# An antibody Fv against a bacterial dehydratase

A lysine on one of the target's strands stood out in this site, its positive charge met by an aspartate and a glutamate from the starting antibody. The target was a putative bacterial pterin-4-alpha-carbinolamine dehydratase, and the binder was an antibody Fv. All structures and binding outcomes here came from computation, and none was measured.

Target sequence: MRRRILLSGLAVTGLMGATANGANANNGKLNPQQLAQIVPQGWQVIAGKKLSREFKFKDFVQAFGFMTKVGIAAEKLEHHPEWLNIYNSVSIDLTTHDAGGITSLDIELATKINALL

Starting design: VH: EVQLQESGAELVRPGTSVKMSCKAAGYTFTSYWMGWVKQRPGHGLEWIGDIYPKNGDTNYNEKFKGKATLTADTSSSTAYMQLSSLTSEDSALYYCAREADYTDASFLYWGQGTLVTVSA VL: DIVMTQSPASLSASVGETVTITCRASENINRYLTWYQQKQGKSPQLLVYNANKLAEGVPSRFSGSGSGTQFSLKINSLQPEDFGSYYCQHMKFLPVTFGTGTKLEIK

Structure prediction before any mutation:
Amino acid sequence: MRRRILLSGLAVTGLMGATANGANANNGKLNPQQLAQIVPQGWQVIAGKKLSREFKFKDFVQAFGFMTKVGIAAEKLEHHPEWLNIYNSVSIDLTTHDAGGITSLDIELATKINALL
Amino acid sequence: EVQLQESGAELVRPGTSVKMSCKAAGYTFTSYWMGWVKQRPGHGLEWIGDIYPKNGDTNYNEKFKGKATLTADTSSSTAYMQLSSLTSEDSALYYCAREADYTDASFLYWGQGTLVTVSA
Amino acid sequence: DIVMTQSPASLSASVGETVTITCRASENINRYLTWYQQKQGKSPQLLVYNANKLAEGVPSRFSGSGSGTQFSLKINSLQPEDFGSYYCQHMKFLPVTFGTGTKLEIK
Repeated sequence: MRRRILLSGLAVTGLMGATANGANANNGKLNPQQLAQIVPQGWQVIAGKKLSREFKFKDFVQAFGFMTKVGIAAEKLEHHPEWLNIYNSVSIDLTTHDAGGITSLDIELATKINALL
Repeated sequence: EVQLQESGAELVRPGTSVKMSCKAAGYTFTSYWMGWVKQRPGHGLEWIGDIYPKNGDTNYNEKFKGKATLTADTSSSTAYMQLSSLTSEDSALYYCAREADYTDASFLYWGQGTLVTVSA
Repeated sequence: DIVMTQSPASLSASVGETVTITCRASENINRYLTWYQQKQGKSPQLLVYNANKLAEGVPSRFSGSGSGTQFSLKINSLQPEDFGSYYCQHMKFLPVTFGTGTKLEIK
């Protein structure tokens, strides 16, 4: 998955200057204190490594329609969920593999997903 | 096939350090968290911490901060745990265990365990 | 830290019986509950993840259930190879914690 870096020119420059102690400066992984302040409503932090939320709909058509809208938002952000649909249920997990955890991209996508409800 | 091969048993003296290894095969070493678990008779299983080999990030159980140090060598696909200032309470069987995919909060693959015996 | 309490601590049963082991979490962990089997002298092995999903290769006589704070592992038609220790574990919050364990002995 290709990540869009153009969104934050100053942050990209700082993030691209990874320290010798880290894999790269744009790890972006949020710590537990940061997460506690910004996790969008309805989402849960699992083991400090992913955001997770379950959604229930009237039927499959409503669930699939919701997933289509999420797919559009995810593609625009160039950041994609791991998810499972069973009939009227959609489970969505958000994480940033390069960071091994939750970054501002996961928070942003979770916020956009909430706005689609 | 996924395999985690741990280093052999250690007999060590109090006050010293020991470093054990967990060599991974059969999967992309850098793509999964590697956990470490302590087991003593009568104390069950205790999570020590984990490491993400791609960037070296760690999480530690507060109980083991200062006791355990987790590292990983991506060139050899090997995770390491060092235990410092050993006491008899550190005598235990230590497992490495790879976490499952992001959706499954569990340890899917386990090493065979490294027995550490701390004896004067 | 989330305390995971298992019951019973030990259990004896005959081949062919059905047994149930329970696990209680001190806080809501949704369905982020895992069961492991550990045979004597061996590493733990994954049995059930996400409360009710069987790991690959696990016989269908095993089943998990529950959510929130109350969970169960059921073994139908107990076989000789099922003896050993069983542990529940959560990974919703850090630190990860394990249950106190249940030793299953075959009569």

HC and LC mark the binder's heavy and light chains, each numbered sequentially rather than by an antibody scheme. Residues without either label belong to the target.

In the starting model, that lysine, K49, formed salt bridges with HC D50 and HC E99, while HC W33 lay against it. The heavy chain also reached the target's H97–G100 stretch, and the light chain covered Q44, I46 and A47. Each trial was built on and compared with the current lead, the best design up to that point.

## The heavy-chain loops and their light-chain neighbours

Trial 1 made the CDR-H3 swap HC D104P, which was predicted to stabilize the complex. The aspartate had only grazed target K50, whereas proline nestled against I46, K49 and K50. Lysine has a long hydrocarbon stem, so these residues could plausibly offer a nonpolar seat for a compact ring. The gain came despite lost hydrogen bonds from HC N55 to the A99 backbone, the HC T103 backbone to K50, and LC Y32 to S52. This design became the current lead.

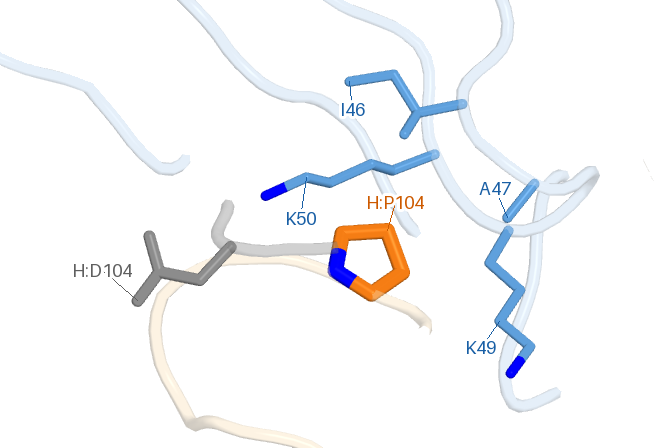
HC D104P near target I46, A47, K49 and K50, with the old binder laid onto the new pose, the old side chain gray, the new one orange and target residues blue. Throughout, dashed lines are the polar contacts of just the one model drawn; the discussion ignores those that don't recur across predictions.

Trial 2 combined HC W33H, HC D57N and LC Y32P, and the set was expected to hurt badly. In CDR-H1, histidine still lay against target K49 and G100 but lacked tryptophan's hydrogen bond to the G100 backbone. In CDR-H2, asparagine traded the salt bridge with K29 for a hydrogen bond to the A25 backbone. In CDR-L1, proline only brushed Q44 and I46, where tyrosine had rested on I46. New contacts from HC Y52 to H97 and LC N30 to Q44 did not compensate. No single swap could be blamed, and all were dropped.

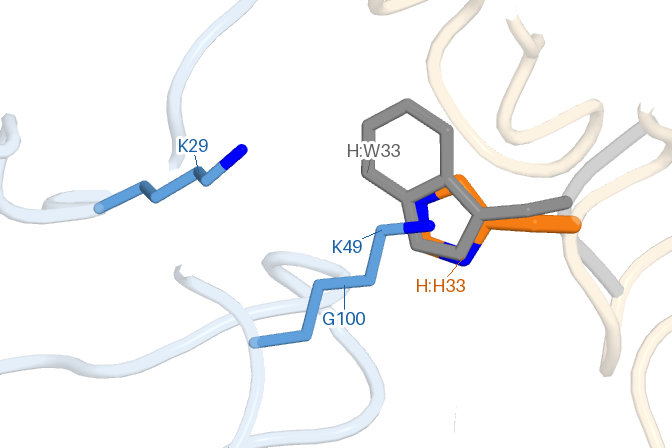
HC W33H with target K29, K49 and G100.

With HC Y52A alone, trial 3 was predicted to destabilize the complex severely. This CDR-H2 tyrosine had hydrogen-bonded to the target's H97 backbone and covered A99 and G100. The alanine variant could not be placed reliably, probably because a methyl group supplies neither the ring's surface nor the hydroxyl's reach. Tyrosine stayed.

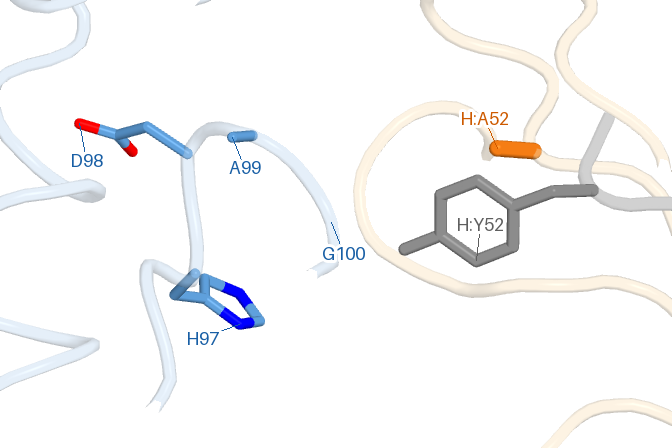
HC Y52A beside target H97, D98, A99 and G100.

Trial 4 tried HC K54L, also in CDR-H2, and predicted stability was essentially unchanged. Leucine kept lysine's packing against target D98 but gave up the salt bridge, while HC N55 gained a hydrogen bond to the D98 backbone. The charge pair may have been worth little, or the new bond may have offset its loss. The current lead kept lysine.

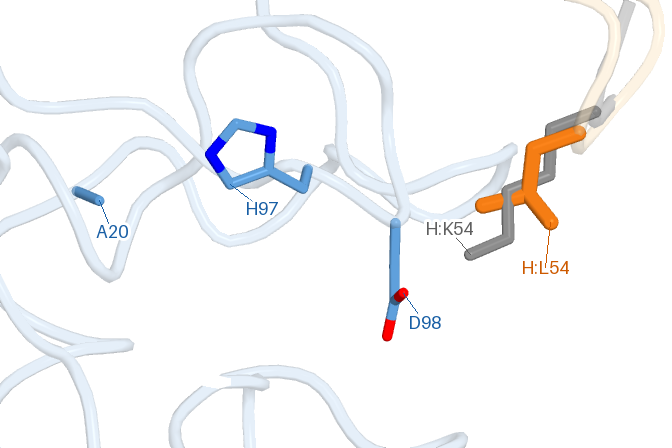
HC K54L with target A20, H97 and D98.

HC W33S, in trial 5, was expected to hurt greatly. Tryptophan had spanned target K49 and G100 and hydrogen-bonded to the G100 backbone; with serine, no dependable binding arrangement emerged. Together with the histidine variant, this suggested a need for the large indole ring, which offers both a broad face and a hydrogen-bond donor. The swap was discarded.

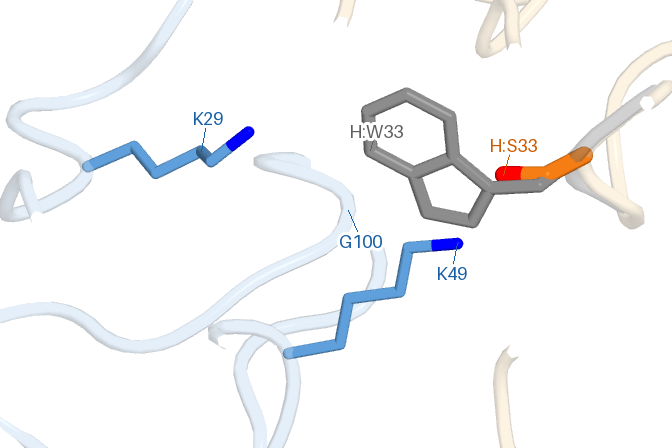
HC W33S laid onto the earlier design's pose, near target K29, K49 and G100.

Trial 6 brought together HC D57S, LC F93L and LC L94I, and was expected neither to help nor to hurt. Serine lost the salt bridge to target K29 and only skimmed that residue, but HC W33 now leaned on K29 and HC N55 regained its bond to the A99 backbone. In CDR-L3, LC 93 remained at the fringe of A47 and LC 94 stayed packed against it. The K29 salt bridge thus seemed replaceable, at least in this combination. None of the swaps was kept.

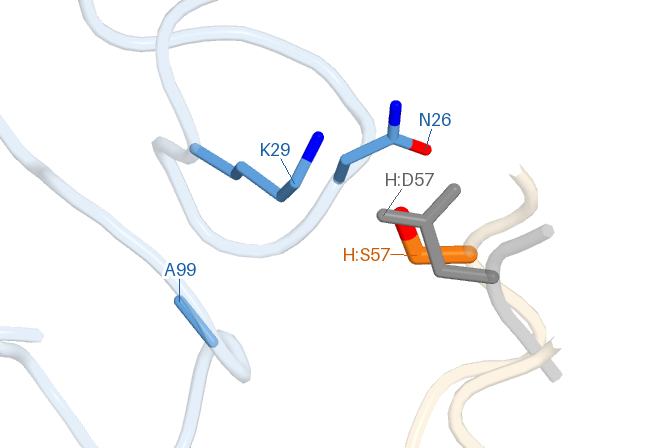
HC D57S near target N26, K29 and A99.

In trial 7, HC P104Y was predicted to destabilize the complex sharply. Proline's seat on target I46, K49 and K50 gave way to no lasting contact for tyrosine, and the binder shifted. The hydrogen bonds from HC N55 to A99 and LC Y32 to S52 returned without rescuing it. Tyrosine was perhaps too bulky for a spot that had accommodated aspartate and proline, so proline remained.

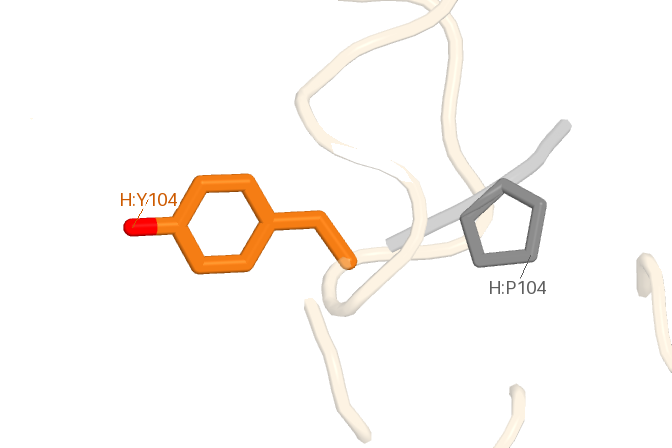
HC P104Y, with the old binder laid onto the new pose and no target residue close enough to draw.

## The light-chain edge and CDR-H3

Trial 8 introduced LC L94W in CDR-L3, a swap expected to hurt heavily. Leucine had sat against target A47, but the tryptophan variant had no trustworthy placement. Since isoleucine had kept that contact in trial 6, the position seemed to suit a medium aliphatic side chain, with too little room for an indole. Leucine was retained.

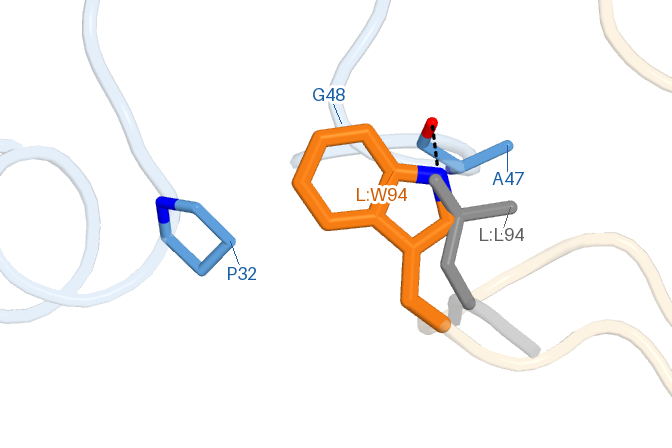
LC L94W near target P32, A47 and G48.

Trial 9 joined HC S106T, LC R31K and LC K92I, which together were predicted to stabilize the complex. In CDR-L3, isoleucine replaced lysine's hydrogen bond to target Q44 with packing against it, and the backbone-to-backbone hydrogen bond with A47 survived. HC 106 in CDR-H3 made no persistent contact either way, and LC 31 in CDR-L1 went from none to a faint touch on E54. Nonpolar cover for Q44 was a plausible source of the gain, though it was never tested alone. All three swaps entered the current lead.

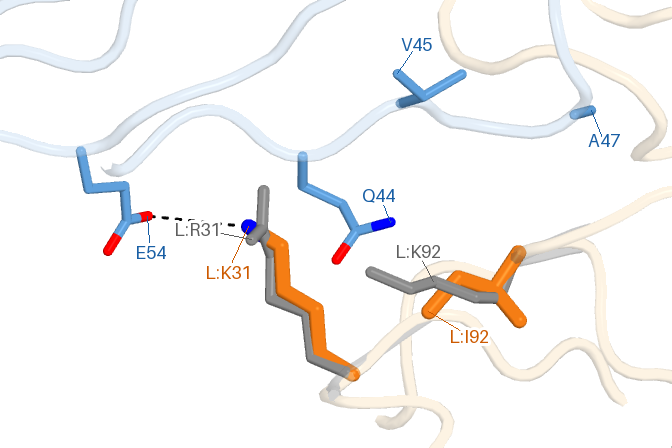
LC K92I and LC R31K with target Q44, V45, A47 and E54.

The pair LC Y32P and LC F93I, in trial 10, was expected to hurt. Proline lay against target Q44 and I46, as tyrosine had in the current lead. At LC 93, light contact with Q44, V45 and A47 shrank to A47 alone. LC N30 gained packing on Q44, and LC M91 gained a backbone hydrogen bond with A47. These contacts did not readily explain the setback, and neither swap was carried forward.

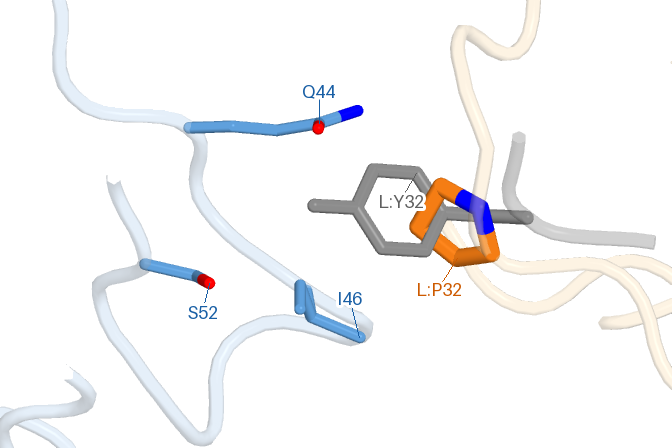
LC Y32P with target Q44, I46 and S52.

Trial 11 paired HC D101Y with LC M91N and was expected to help. The CDR-H3 aspartate had held no steady contact, whereas tyrosine packed against target H97 and hydrogen-bonded to it. In CDR-L3, asparagine stayed as marginal to I46 and A47 as methionine had been. The HC Y102 backbone gained a hydrogen bond to K50, while LC Y32 lost its packing on Q44. An aromatic ring with a hydroxyl suits histidine's flat, polar side chain, which made tyrosine the likelier contributor, although the swaps were not separated. Both joined the current lead.

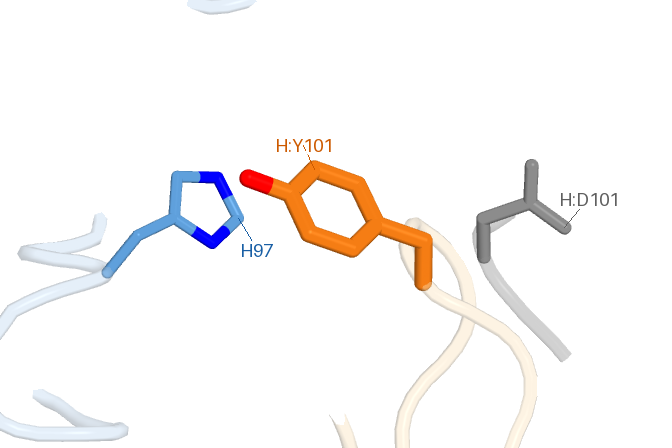
HC D101Y beside target H97.

## CDR-H2 facing K49

Trial 12 reversed a charge with HC D50R, and a large destabilization of the complex was predicted. Aspartate had formed a salt bridge with target K49, and the arginine variant yielded no convincing pose. Removing that partner and putting a long cation beside the lysine offered a likely explanation. The swap was rejected.

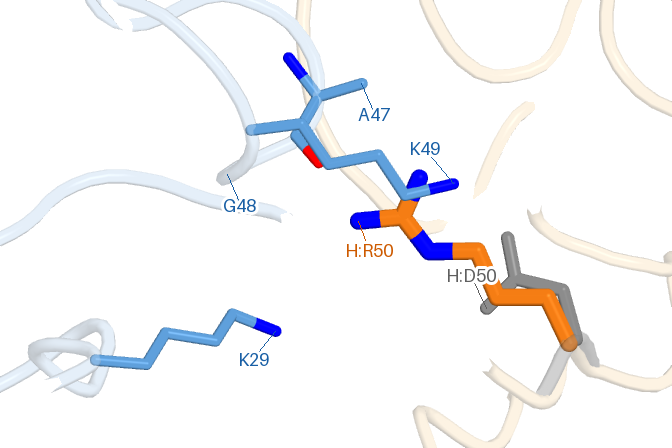
HC D50R laid onto the earlier design's pose, near target K29, A47, G48 and K49.

HC D50W, in trial 13, was expected to hurt by a wide margin. The salt bridge gave way to a glancing contact with target K49. HC Y101 lost its hold on H97 and HC N55 its bond to the A99 backbone, although LC Y32 regained Q44. Repulsion could not explain a neutral residue's effect, which pointed to the missing negative charge, added bulk, or both. Aspartate stayed.

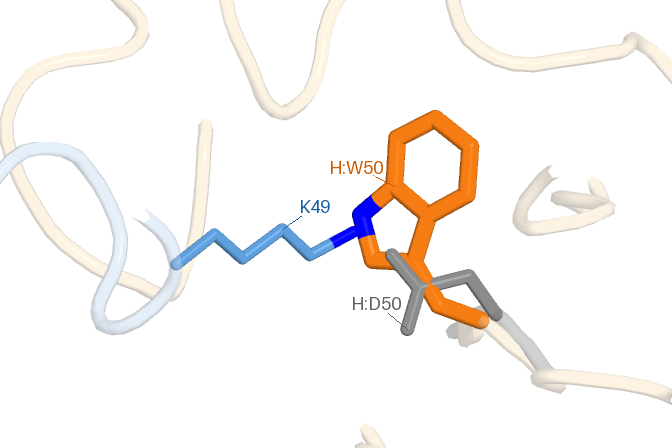
HC D50W and target K49, with the old binder laid onto the new pose.

Trial 14 combined HC D50N with HC Y52V and was predicted to destabilize the complex strongly. No reliable pose was found. Asparagine kept aspartate's size but not the charge that had paired with target K49, and valine lacked the ring and hydroxyl that had engaged H97, A99 and G100. Either loss might have sufficed, so the trial could not isolate the role of charge. Both swaps were dropped.

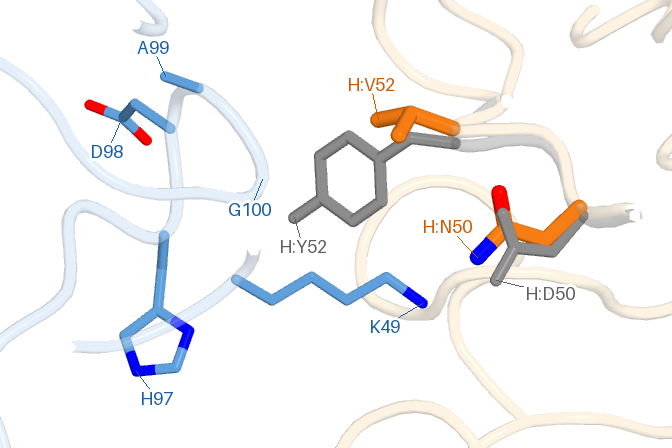
HC Y52V and HC D50N laid onto the earlier design's pose, near target K49 and H97–G100.

## The whole interface

The best design was the one from trial 11, carrying HC D101Y, HC D104P, HC S106T, LC R31K, LC M91N and LC K92I. It was predicted to form a far more stable complex than the starting design, with moderate confidence in the modelled interface.

Final design: VH: EVQLQESGAELVRPGTSVKMSCKAAGYTFTSYWMGWVKQRPGHGLEWIGDIYPKNGDTNYNEKFKGKATLTADTSSSTAYMQLSSLTSEDSALYYCAREAYYTPATFLYWGQGTLVTVSA VL: DIVMTQSPASLSASVGETVTITCRASENINKYLTWYQQKQGKSPQLLVYNANKLAEGVPSRFSGSGSGTQFSLKINSLQPEDFGSYYCQHNIFLPVTFGTGTKLEIK

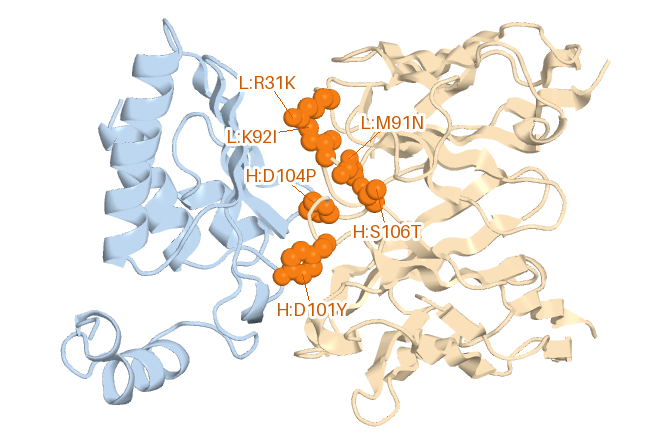
The whole final complex, with the target pale blue, the binder pale orange and side chains that differ from the start as orange spheres.

The predictions favored surrounding target K49 with acid and rings: aspartate at HC 50, tryptophan at HC 33 and a compact proline at HC 104. HC E99 also paired with K49 but was never varied. Along the target's H97–G100 stretch, they favored tyrosine at HC 52 and probably at HC 101. On the Q44–A47 edge, medium aliphatic side chains suited LC 94 and probably LC 92, with tyrosine best left at LC 32.

The salt bridges from HC 54 to D98 and HC 57 to K29 appeared more negotiable. The predictions argued against replacing the acid at HC 50, shrinking the aromatics at HC 33 or HC 52, and putting large aromatics at HC 104 or LC 94.